Substitutions in a minibinder against Spiroplasma RecR

The site on the recombination protein RecR, from an unclassified Spiroplasma, poses a problem of mixed chemistry. Its loops and helices display hydrophobic side chains beside acidic and basic ones, so a binder has to cover nonpolar surface while leaving nearby charges paired or solvated. All structures here are computed, and each reported effect reflects a prediction about the interface rather than a measurement.

Target sequence: MIEDIILKLKGINGISTKTAEKILFDLISNDKLDDLTEVIAMINSDLSLCDKCFFVRENKKCIFCDANDRNNSKLCVVATIADGFRISKSKYDGLIHVLGGEIDLRKNILPDSLDFNSLISRVNNFKEVILAFNYTIEGEVTSNYIIKRLSTKKIKVTKLAKGMPVGNVLDYVDETTLNDAFKNRK

Starting binder, 65 residues: MTIRVRKGNTAVVAYIYPTPGGKIEIEFIVINSDDDEDLQILIDLFELLEESDNFFEEMQKLLNQ

Here is the predicted structure of the unmutated complex.
């Protein structure tokens, strides 16, 4: 019973065995199940995926696609919603596109398992595409794949500037570093 | 280091190792290549890997250990 619950908690990305145990036993020992149930209900009622950019909508409204004050000529492409959330806290003023992952040869995640077609069809509406994938082997392969797929189009394609150590993920980069990466993009 | 990728029945394995000359060697072995289009897709992906600055940096770390 307990072991099965821990295994299910570990199915959530970023949760180790140790963390899953702490979550489970804190929920029971400190009587927090009602709090967690309310969080789940809020997620289910208030959050959904945007059908244009695949970021999160809050109360059916996407802060990127439904915004009146954003620059519609720039599109920033990221791997995950978490990356997009980090960008929403930066000075970046354009729109985004959440790919849903990265090409990962070691895990056999190939281009056909990612929705590149939605991205490729959407880029025609923009003057610039900014690639903001992780500074990792996977992020660079994904970026270069997109560059190759866009090579026949007359669109400016840039990557965020290198200011991060190899292996960093965007989700953990502070706001100042992210703003500088946008400013110095090539 | 070993990277194995497959698409359908087509698989490619890359063996990546340092040599005494201080260079990285990559050997490709094609397994069950029954679909030329799938094979070309896998080869193209390995070319993108080889062009990666992050891949080059990881290989240099292996050489300096």
């Amino acid at each position: 019973m307990i072991e099965d619950i821990i295994l299910k908690l570990k199915g959530i990305n970023g949760i180790s065995t140790k963390t899953a145990e702490k979550i489970l036993f804190d929920l029971i020992s400190n009587d927090k199940l009602d709090d967690l149930t309310e969080v789940i209900a809020m997620i289910n009622s208030d959050l959904s995926l945007c059908d244009k950019c695949f970021f999160v909508r809050e109360n059916k409204k996407c802060i990127f696609c439904d915004a009146n004050d954003r620059n519609n000529s720039k599109l920033c492409v990221v791997a995950t919603i978490a990356d997009g959330f980090r960008i929403s806290k930066s000075k970046y003023d354009g729109l985004i596109h959440v790919l849903g992952g990265e090409i990962d040869l070691r895990k056999n995640i190939l281009p056909d398992s990612l929705d590149f077609n939605s991205l490729i069809s959407r880029v025609n509406n923009f003057k610039e595409v900014i690639l903001a994938f992780n500074y990792t082997i996977e992020g660079e392969v994904t970026s270069n794949y997109i560059i190759k797929r866009l090579s026949t189009k007359k669109i400016k394609v840039t990557k965020l500037a290198k200011g991060m150590p190899v292996g960093n993920v965007l989700d953990y980069v502070d706001e100042t570093t992210l703003n500088d990466a946008f400013k110095n993009r090539k | 280091m070993t990277i194995r990728v497959r698409k359908g029945n087509t698989a490619v394995v890359a063996y990546i190792y340092p040599t005494p000359g201080g260079k990285i060697e990559i050997e490709f072995i094609v397994i069950n290549s029954d679909d030329d289009e799938d094979l070309q897709i896998l080869i193209d992906l390995f070319e993108l890997l080889e062009e990666s600055d992050n891949f080059f940096e990881e290989m240099q770390k292996l050489l300096n250990q």

The binder meets RecR through its first strand, two helices and the loop between those helices. Each variant is built on and compared with the template, the best design so far.

Variant 1. V5T changes a first-strand valine that rests against target Leu105. Predicted affinity decreases sharply, and the starting design remains the template. No reliable bound arrangement emerges. Threonine is close to valine in shape, so the likely cost is a hydroxyl placed in a nonpolar contact.

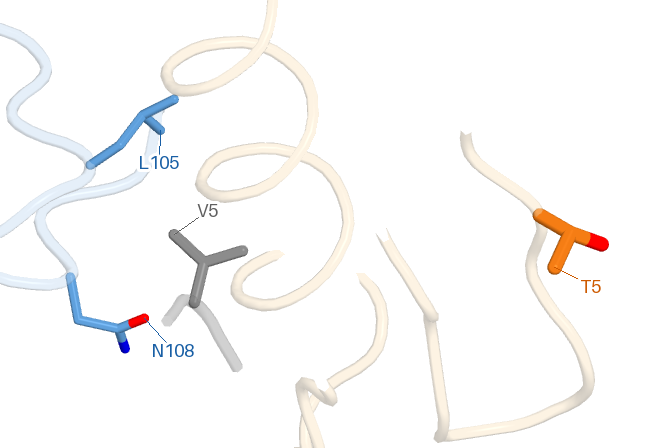
V5T overlaid on the earlier design's pose, with the old side chain in gray, the new one in orange, and target Leu105 and Asn108 in blue. Each close-up shows one of several predicted models, with close polar atoms joined by dashes; the discussion ignores those that don't recur across predictions.

Variant 2. I3P+E51S replaces strand residue Ile3, which lies against target Leu105 and Arg106, and first-helix Glu51, which only grazes target Glu140. A large decrease in predicted affinity follows, and the pair is dropped. The binder cannot be placed with confidence. Proline may disrupt both the strand and its packing, although its effect is not isolated.

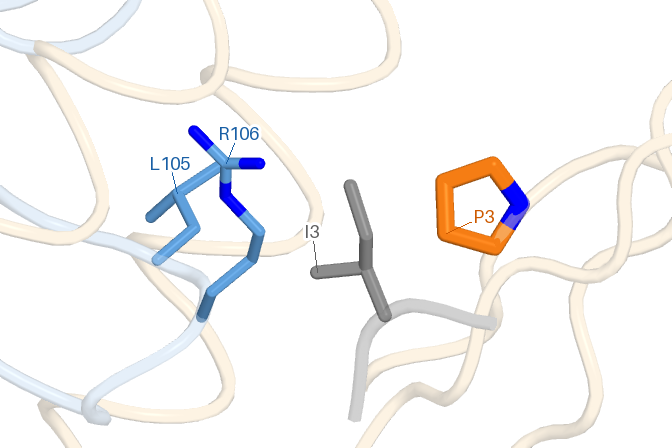
I3P superimposed on the earlier pose, beside target Leu105 and Arg106.

Variant 3. N54A shortens a second-helix residue that contacts target Tyr135, Thr136 and Ile137 and hydrogen-bonds to Glu140 and the Thr136 backbone. Predicted affinity increases, and this becomes the template. Ala54 gives up the side-chain hydrogen bonds but keeps the packing and the backbone bond to Glu140, which it now also rests against. Binder Glu57 gains packing and a hydrogen bond with target Tyr135. A methyl group plausibly fits here without the cost of stripping water from an amide.

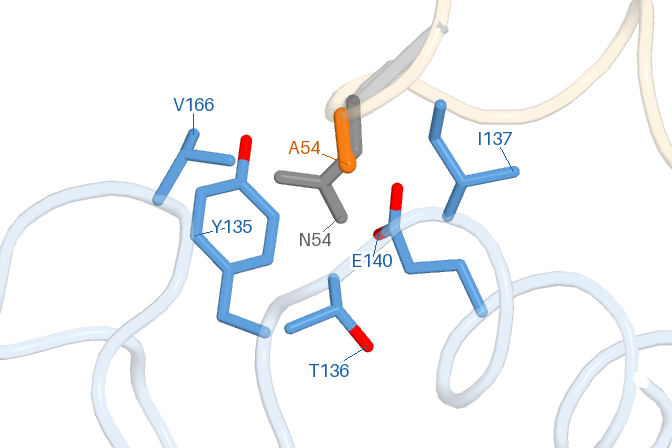
N54A among target Tyr135, Thr136, Ile137, Glu140 and Val166.

Variant 4. L49V+S52N alters first-helix Leu49, which touches target Leu105 and Val141, and loop residue Ser52, which contacts and hydrogen-bonds to target Glu140. Predicted affinity decreases steeply, so the template stands. The modelled complex is too uncertain to show new contacts. Valine has less reach and suits helices less well, while asparagine may crowd the loop; either could be responsible.

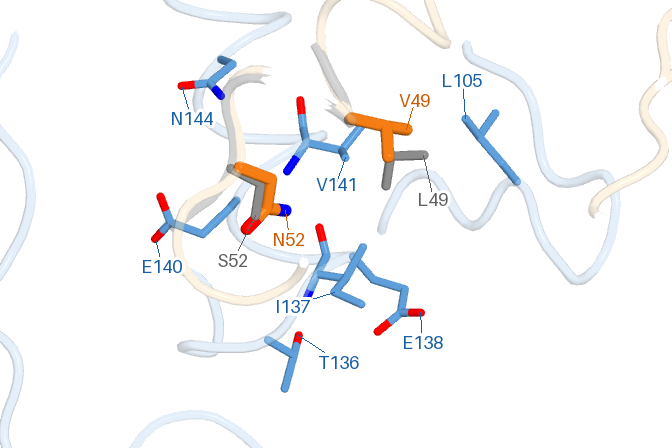
L49V+S52N with nearby target residues, including Leu105, Ile137, Glu140 and Val141.

Variant 5. R4Q removes the charge from a strand residue in marginal contact with target Leu105 and Asn108. Predicted affinity is essentially unchanged, and the template keeps Arg4. Gln4 is just as peripheral, which suggests that this side chain contributes little.

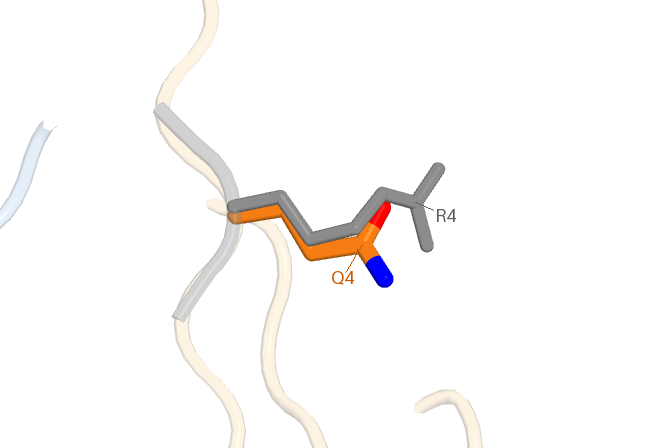
R4Q, with no target residue near enough to draw.

Variant 6. R6Q+L48F changes strand residue Arg6, whose backbone hydrogen-bonds to target Asn108, and first-helix Leu48, which sits against target Asn144 and Tyr145. The result is an increase in predicted affinity, and both substitutions join the template. Gln6 preserves the backbone bond. Phe48 keeps leucine's partners, also reaches target Val141 and Lys148, and adds a backbone hydrogen bond to Asn144, although binder Ala54 and Glu57 each lose some packing. Broader coverage by the ring is the likelier explanation, but neither substitution is tested alone.

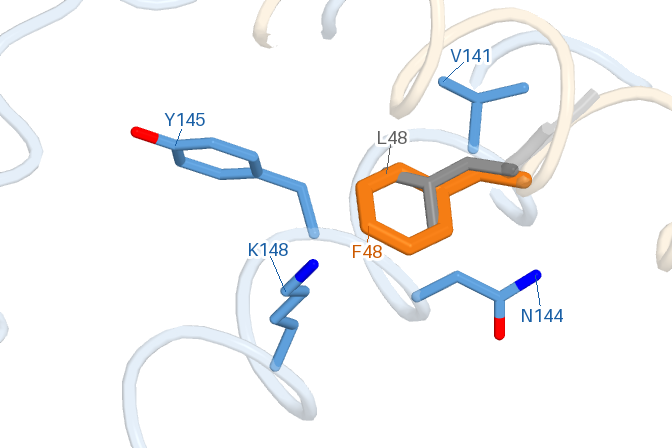
L48F beside target Val141, Asn144, Tyr145 and Lys148.

Variant 7. R4H+Q6F replaces Arg4, at the fringe of target Leu105 and Asn108, and Gln6, bonded through its backbone to Asn108. Predicted affinity decreases, and neither is kept. His4 stays peripheral, Phe6 retains the bond and leans on Asn108, and binder Leu42 gains contact with target Leu110. These added contacts do not explain the decrease.

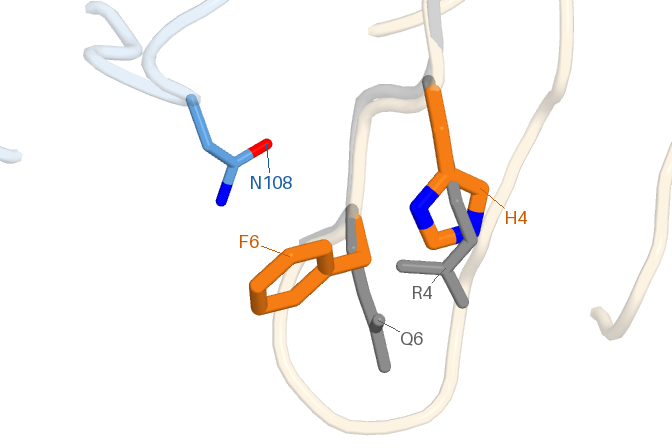
R4H+Q6F near target Asn108.

Variant 8. D53P changes the start of the second helix, where Asp53 forms a salt bridge with target Lys162 and a backbone hydrogen bond to the like-charged target Glu140. Predicted affinity decreases greatly, and Asp53 stays. Pro53 only brushes target Tyr135 and Glu140. Binder Ser52 and Ala54 also lose their hydrogen bonds to Glu140, and Ala54 loses contact with target Ile137. Proline has no amide hydrogen to donate, which probably unravels the network around the Glu140 carboxylate.

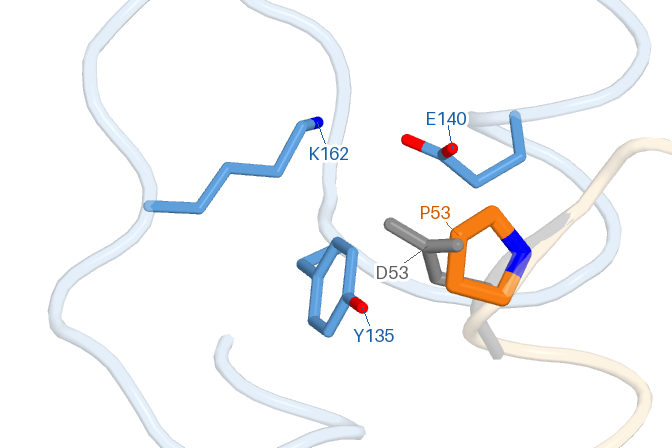
D53P with target Tyr135, Glu140 and Lys162.

Variant 9. R4K+D53K exchanges the peripheral Arg4 and reverses the charge of Asp53, the partner of target Glu140 and Lys162. There is a large decrease in predicted affinity, leaving the template as it is. No trustworthy pose is available. Lys53 could in principle attract Glu140, but losing the salt bridge and repelling Lys162 may matter more. The earlier tolerance of R4Q also points toward position 53.

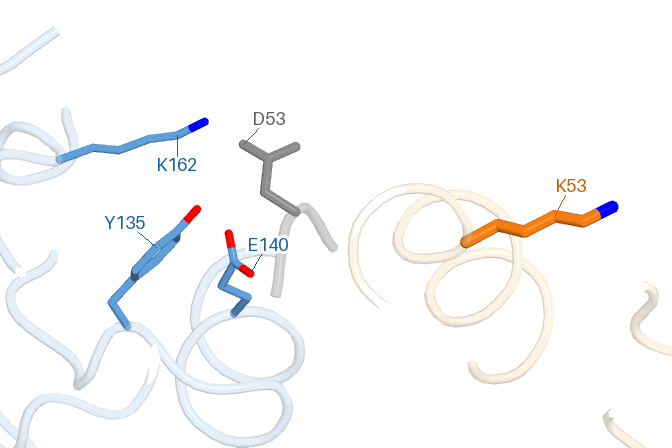
D53K laid over the earlier pose, with target Tyr135, Glu140 and Lys162.

Variant 10. I3Q+A54N puts amides in place of Ile3, which contacts target Leu105 and Arg106, and Ala54, which contacts target Thr136 and Ile137 and bonds to Glu140. Predicted affinity decreases strongly, and the variant is set aside. Its placement on RecR is uncertain. Asn54 has already compared unfavorably with alanine, and a polar Gln3 beside Leu105 may add to the penalty.

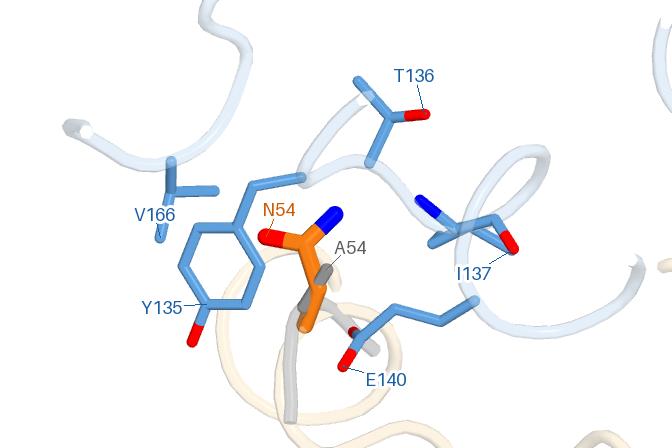
A54N mapped onto the earlier pose, among target Tyr135, Thr136, Ile137, Glu140 and Val166.

Variant 11. K7R+E58D changes strand residue Lys7, salt-bridged to target Asp112, and second-helix Glu58, which pairs with target Arg106 and lies against Ile137. Although both charges are preserved, predicted affinity decreases sharply, and the template holds. Arg7 still pairs with Asp112, whereas Asp58 loses its salt bridge and scarcely reaches Ile137. Binder Glu57 also leaves target Val166. The shorter reach of aspartate seems the more likely cause.

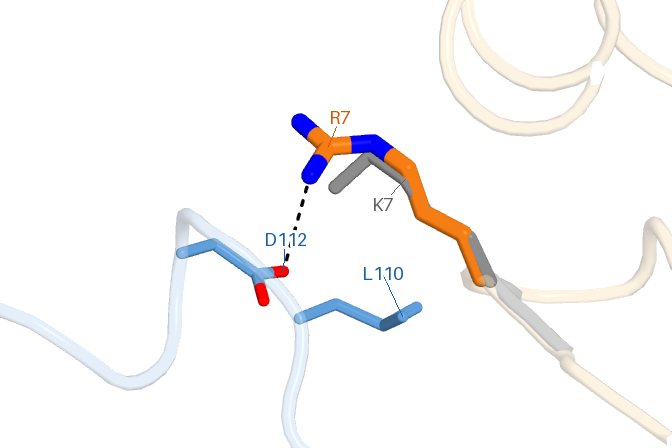
K7R beside target Leu110 and Asp112.

Variant 12. F48W+E57N replaces Phe48, which spans target Val141, Asn144, Tyr145 and Lys148, and second-helix Glu57, which hydrogen-bonds to target Tyr135 and touches Val166. The decrease in predicted affinity is large, and both are discarded. Trp48 loses the Val141 contact and the backbone bond to Asn144, while Asn57 loses the Tyr135 bond and only skims Val166. An oversized ring, a shortened side chain at 57, or both may be responsible.

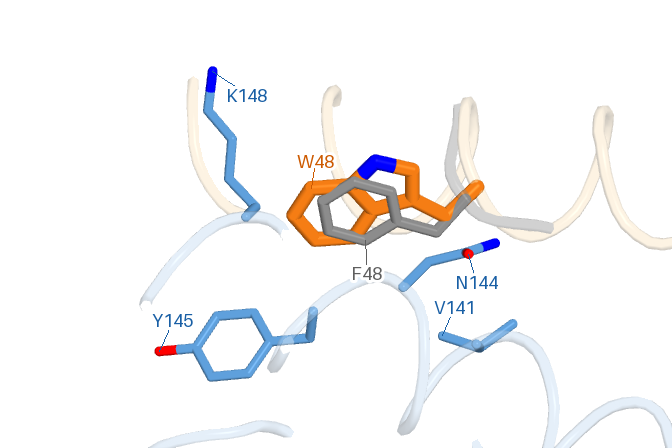
F48W with target Val141, Asn144, Tyr145 and Lys148.

Variant 13. K7Q+L49M replaces Lys7, the salt-bridge partner of target Asp112, and Leu49, which in this template rests on target Val141. Predicted affinity increases, and both are carried forward. Gln7 hydrogen-bonds to Asp112, Met49 trades Val141 for target Leu105, and binder Ser52 loses its hydrogen bond to target Glu140. Flexible methionine may fill out the nonpolar cluster around Leu105, though the gain cannot be assigned to either substitution.

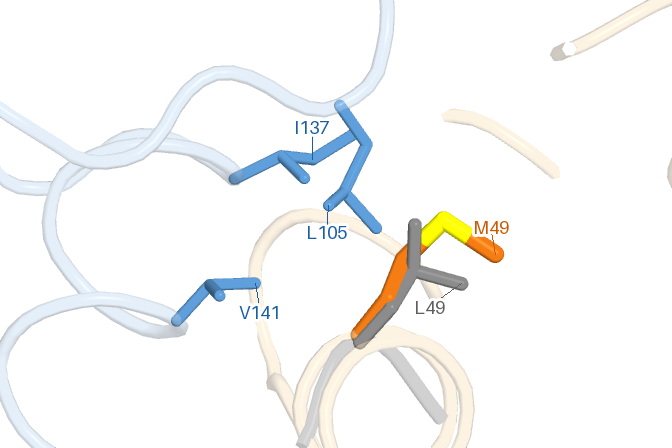
L49M among target Leu105, Ile137 and Val141.

Variant 14. S52L+A54I enlarges Ser52, which touches target Glu140, and Ala54, which sits on target Thr136 and Ile137 and bonds to Glu140. Predicted affinity decreases steeply, and the template is retained. Leu52 now reaches Ile137, and Ile54 spreads onto target Tyr135 and Val166. However, binder positions 53 and 54 lose their backbone bonds to Glu140, and Asp53 loses its salt bridge to target Lys162. The extra bulk appears to displace this polar anchor.

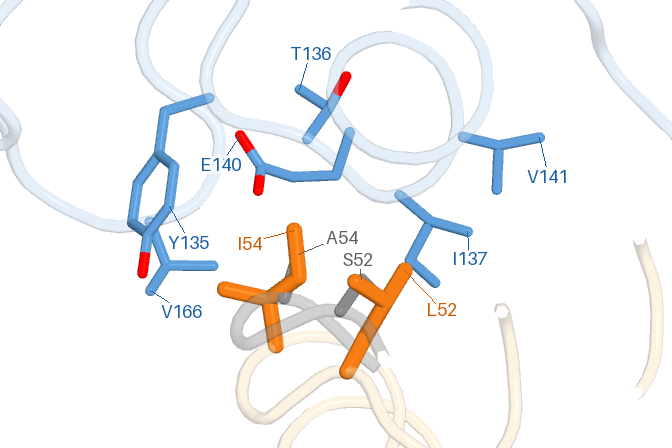
S52L+A54I with target Tyr135, Thr136, Ile137, Glu140, Val141 and Val166.

Variant 15. E57L+E58R changes Glu57, in contact with target Val166, and Glu58, which pairs with target Arg106 and touches Ile137. Predicted affinity decreases, so neither is adopted. Leu57 makes only glancing contact with target Tyr135 and Val166, and Arg58 leaves Ile137 and puts a positive charge near Arg106. Turning attraction into repulsion probably contributes.

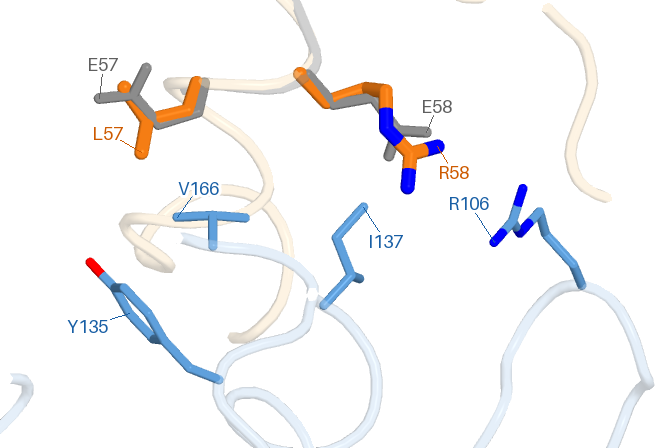
E57L+E58R with target Arg106, Tyr135, Ile137 and Val166.

The best design overall is variant 13, which carries R6Q+K7Q+L48F+L49M+N54A. Its predicted affinity is far higher than that of the starting binder, and its interface is modelled with confidence.

Final sequence: MTIRVQQGNTAVVAYIYPTPGGKIEIEFIVINSDDDEDLQILIDLFEFMEESDAFFEEMQKLLNQ

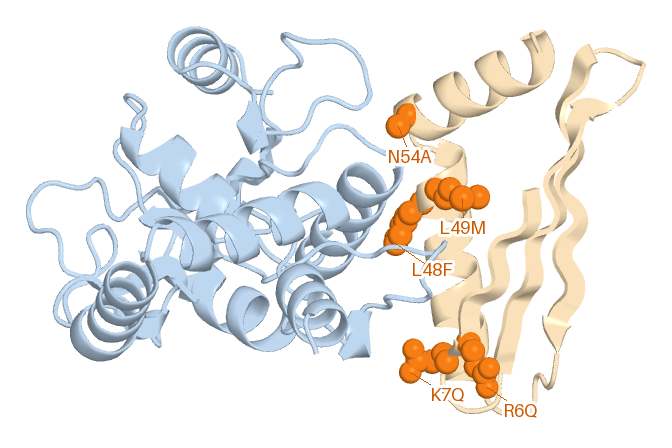
The final complex, with the target in pale blue, the binder in pale orange and side chains that differ from the start as orange spheres.

The predictions favor a binder that surrounds target Leu105 with nonpolar side chains, here Ile3, Val5, Leu45, Phe46 and Met49. Binder Phe48 covers the target helix from Val141 to Lys148, and Phe55 covers target Ile137. Near target Glu140, they favor small residues at binder positions 52 and 54, with the backbone at 53 and 54 free to hydrogen-bond. Binder Asp44, Asp53 and Glu58 supply acidic partners for target Lys148, Lys162 and Arg106, respectively. Neutral glutamine serves at binder positions 6 and 7, which bond to target Asn108 and Asp112.

The predictions most directly disfavor a polar residue at binder position 5 and proline at 53. Paired substitutions argue less conclusively against proline or glutamine at 3, tryptophan at 48, valine at 49, bulk at 52 and 54, positive charge at 53 or 58, and shorter side chains at 57 or 58. Added packing appears to help only where it leaves the backbone bonds to target Glu140 intact.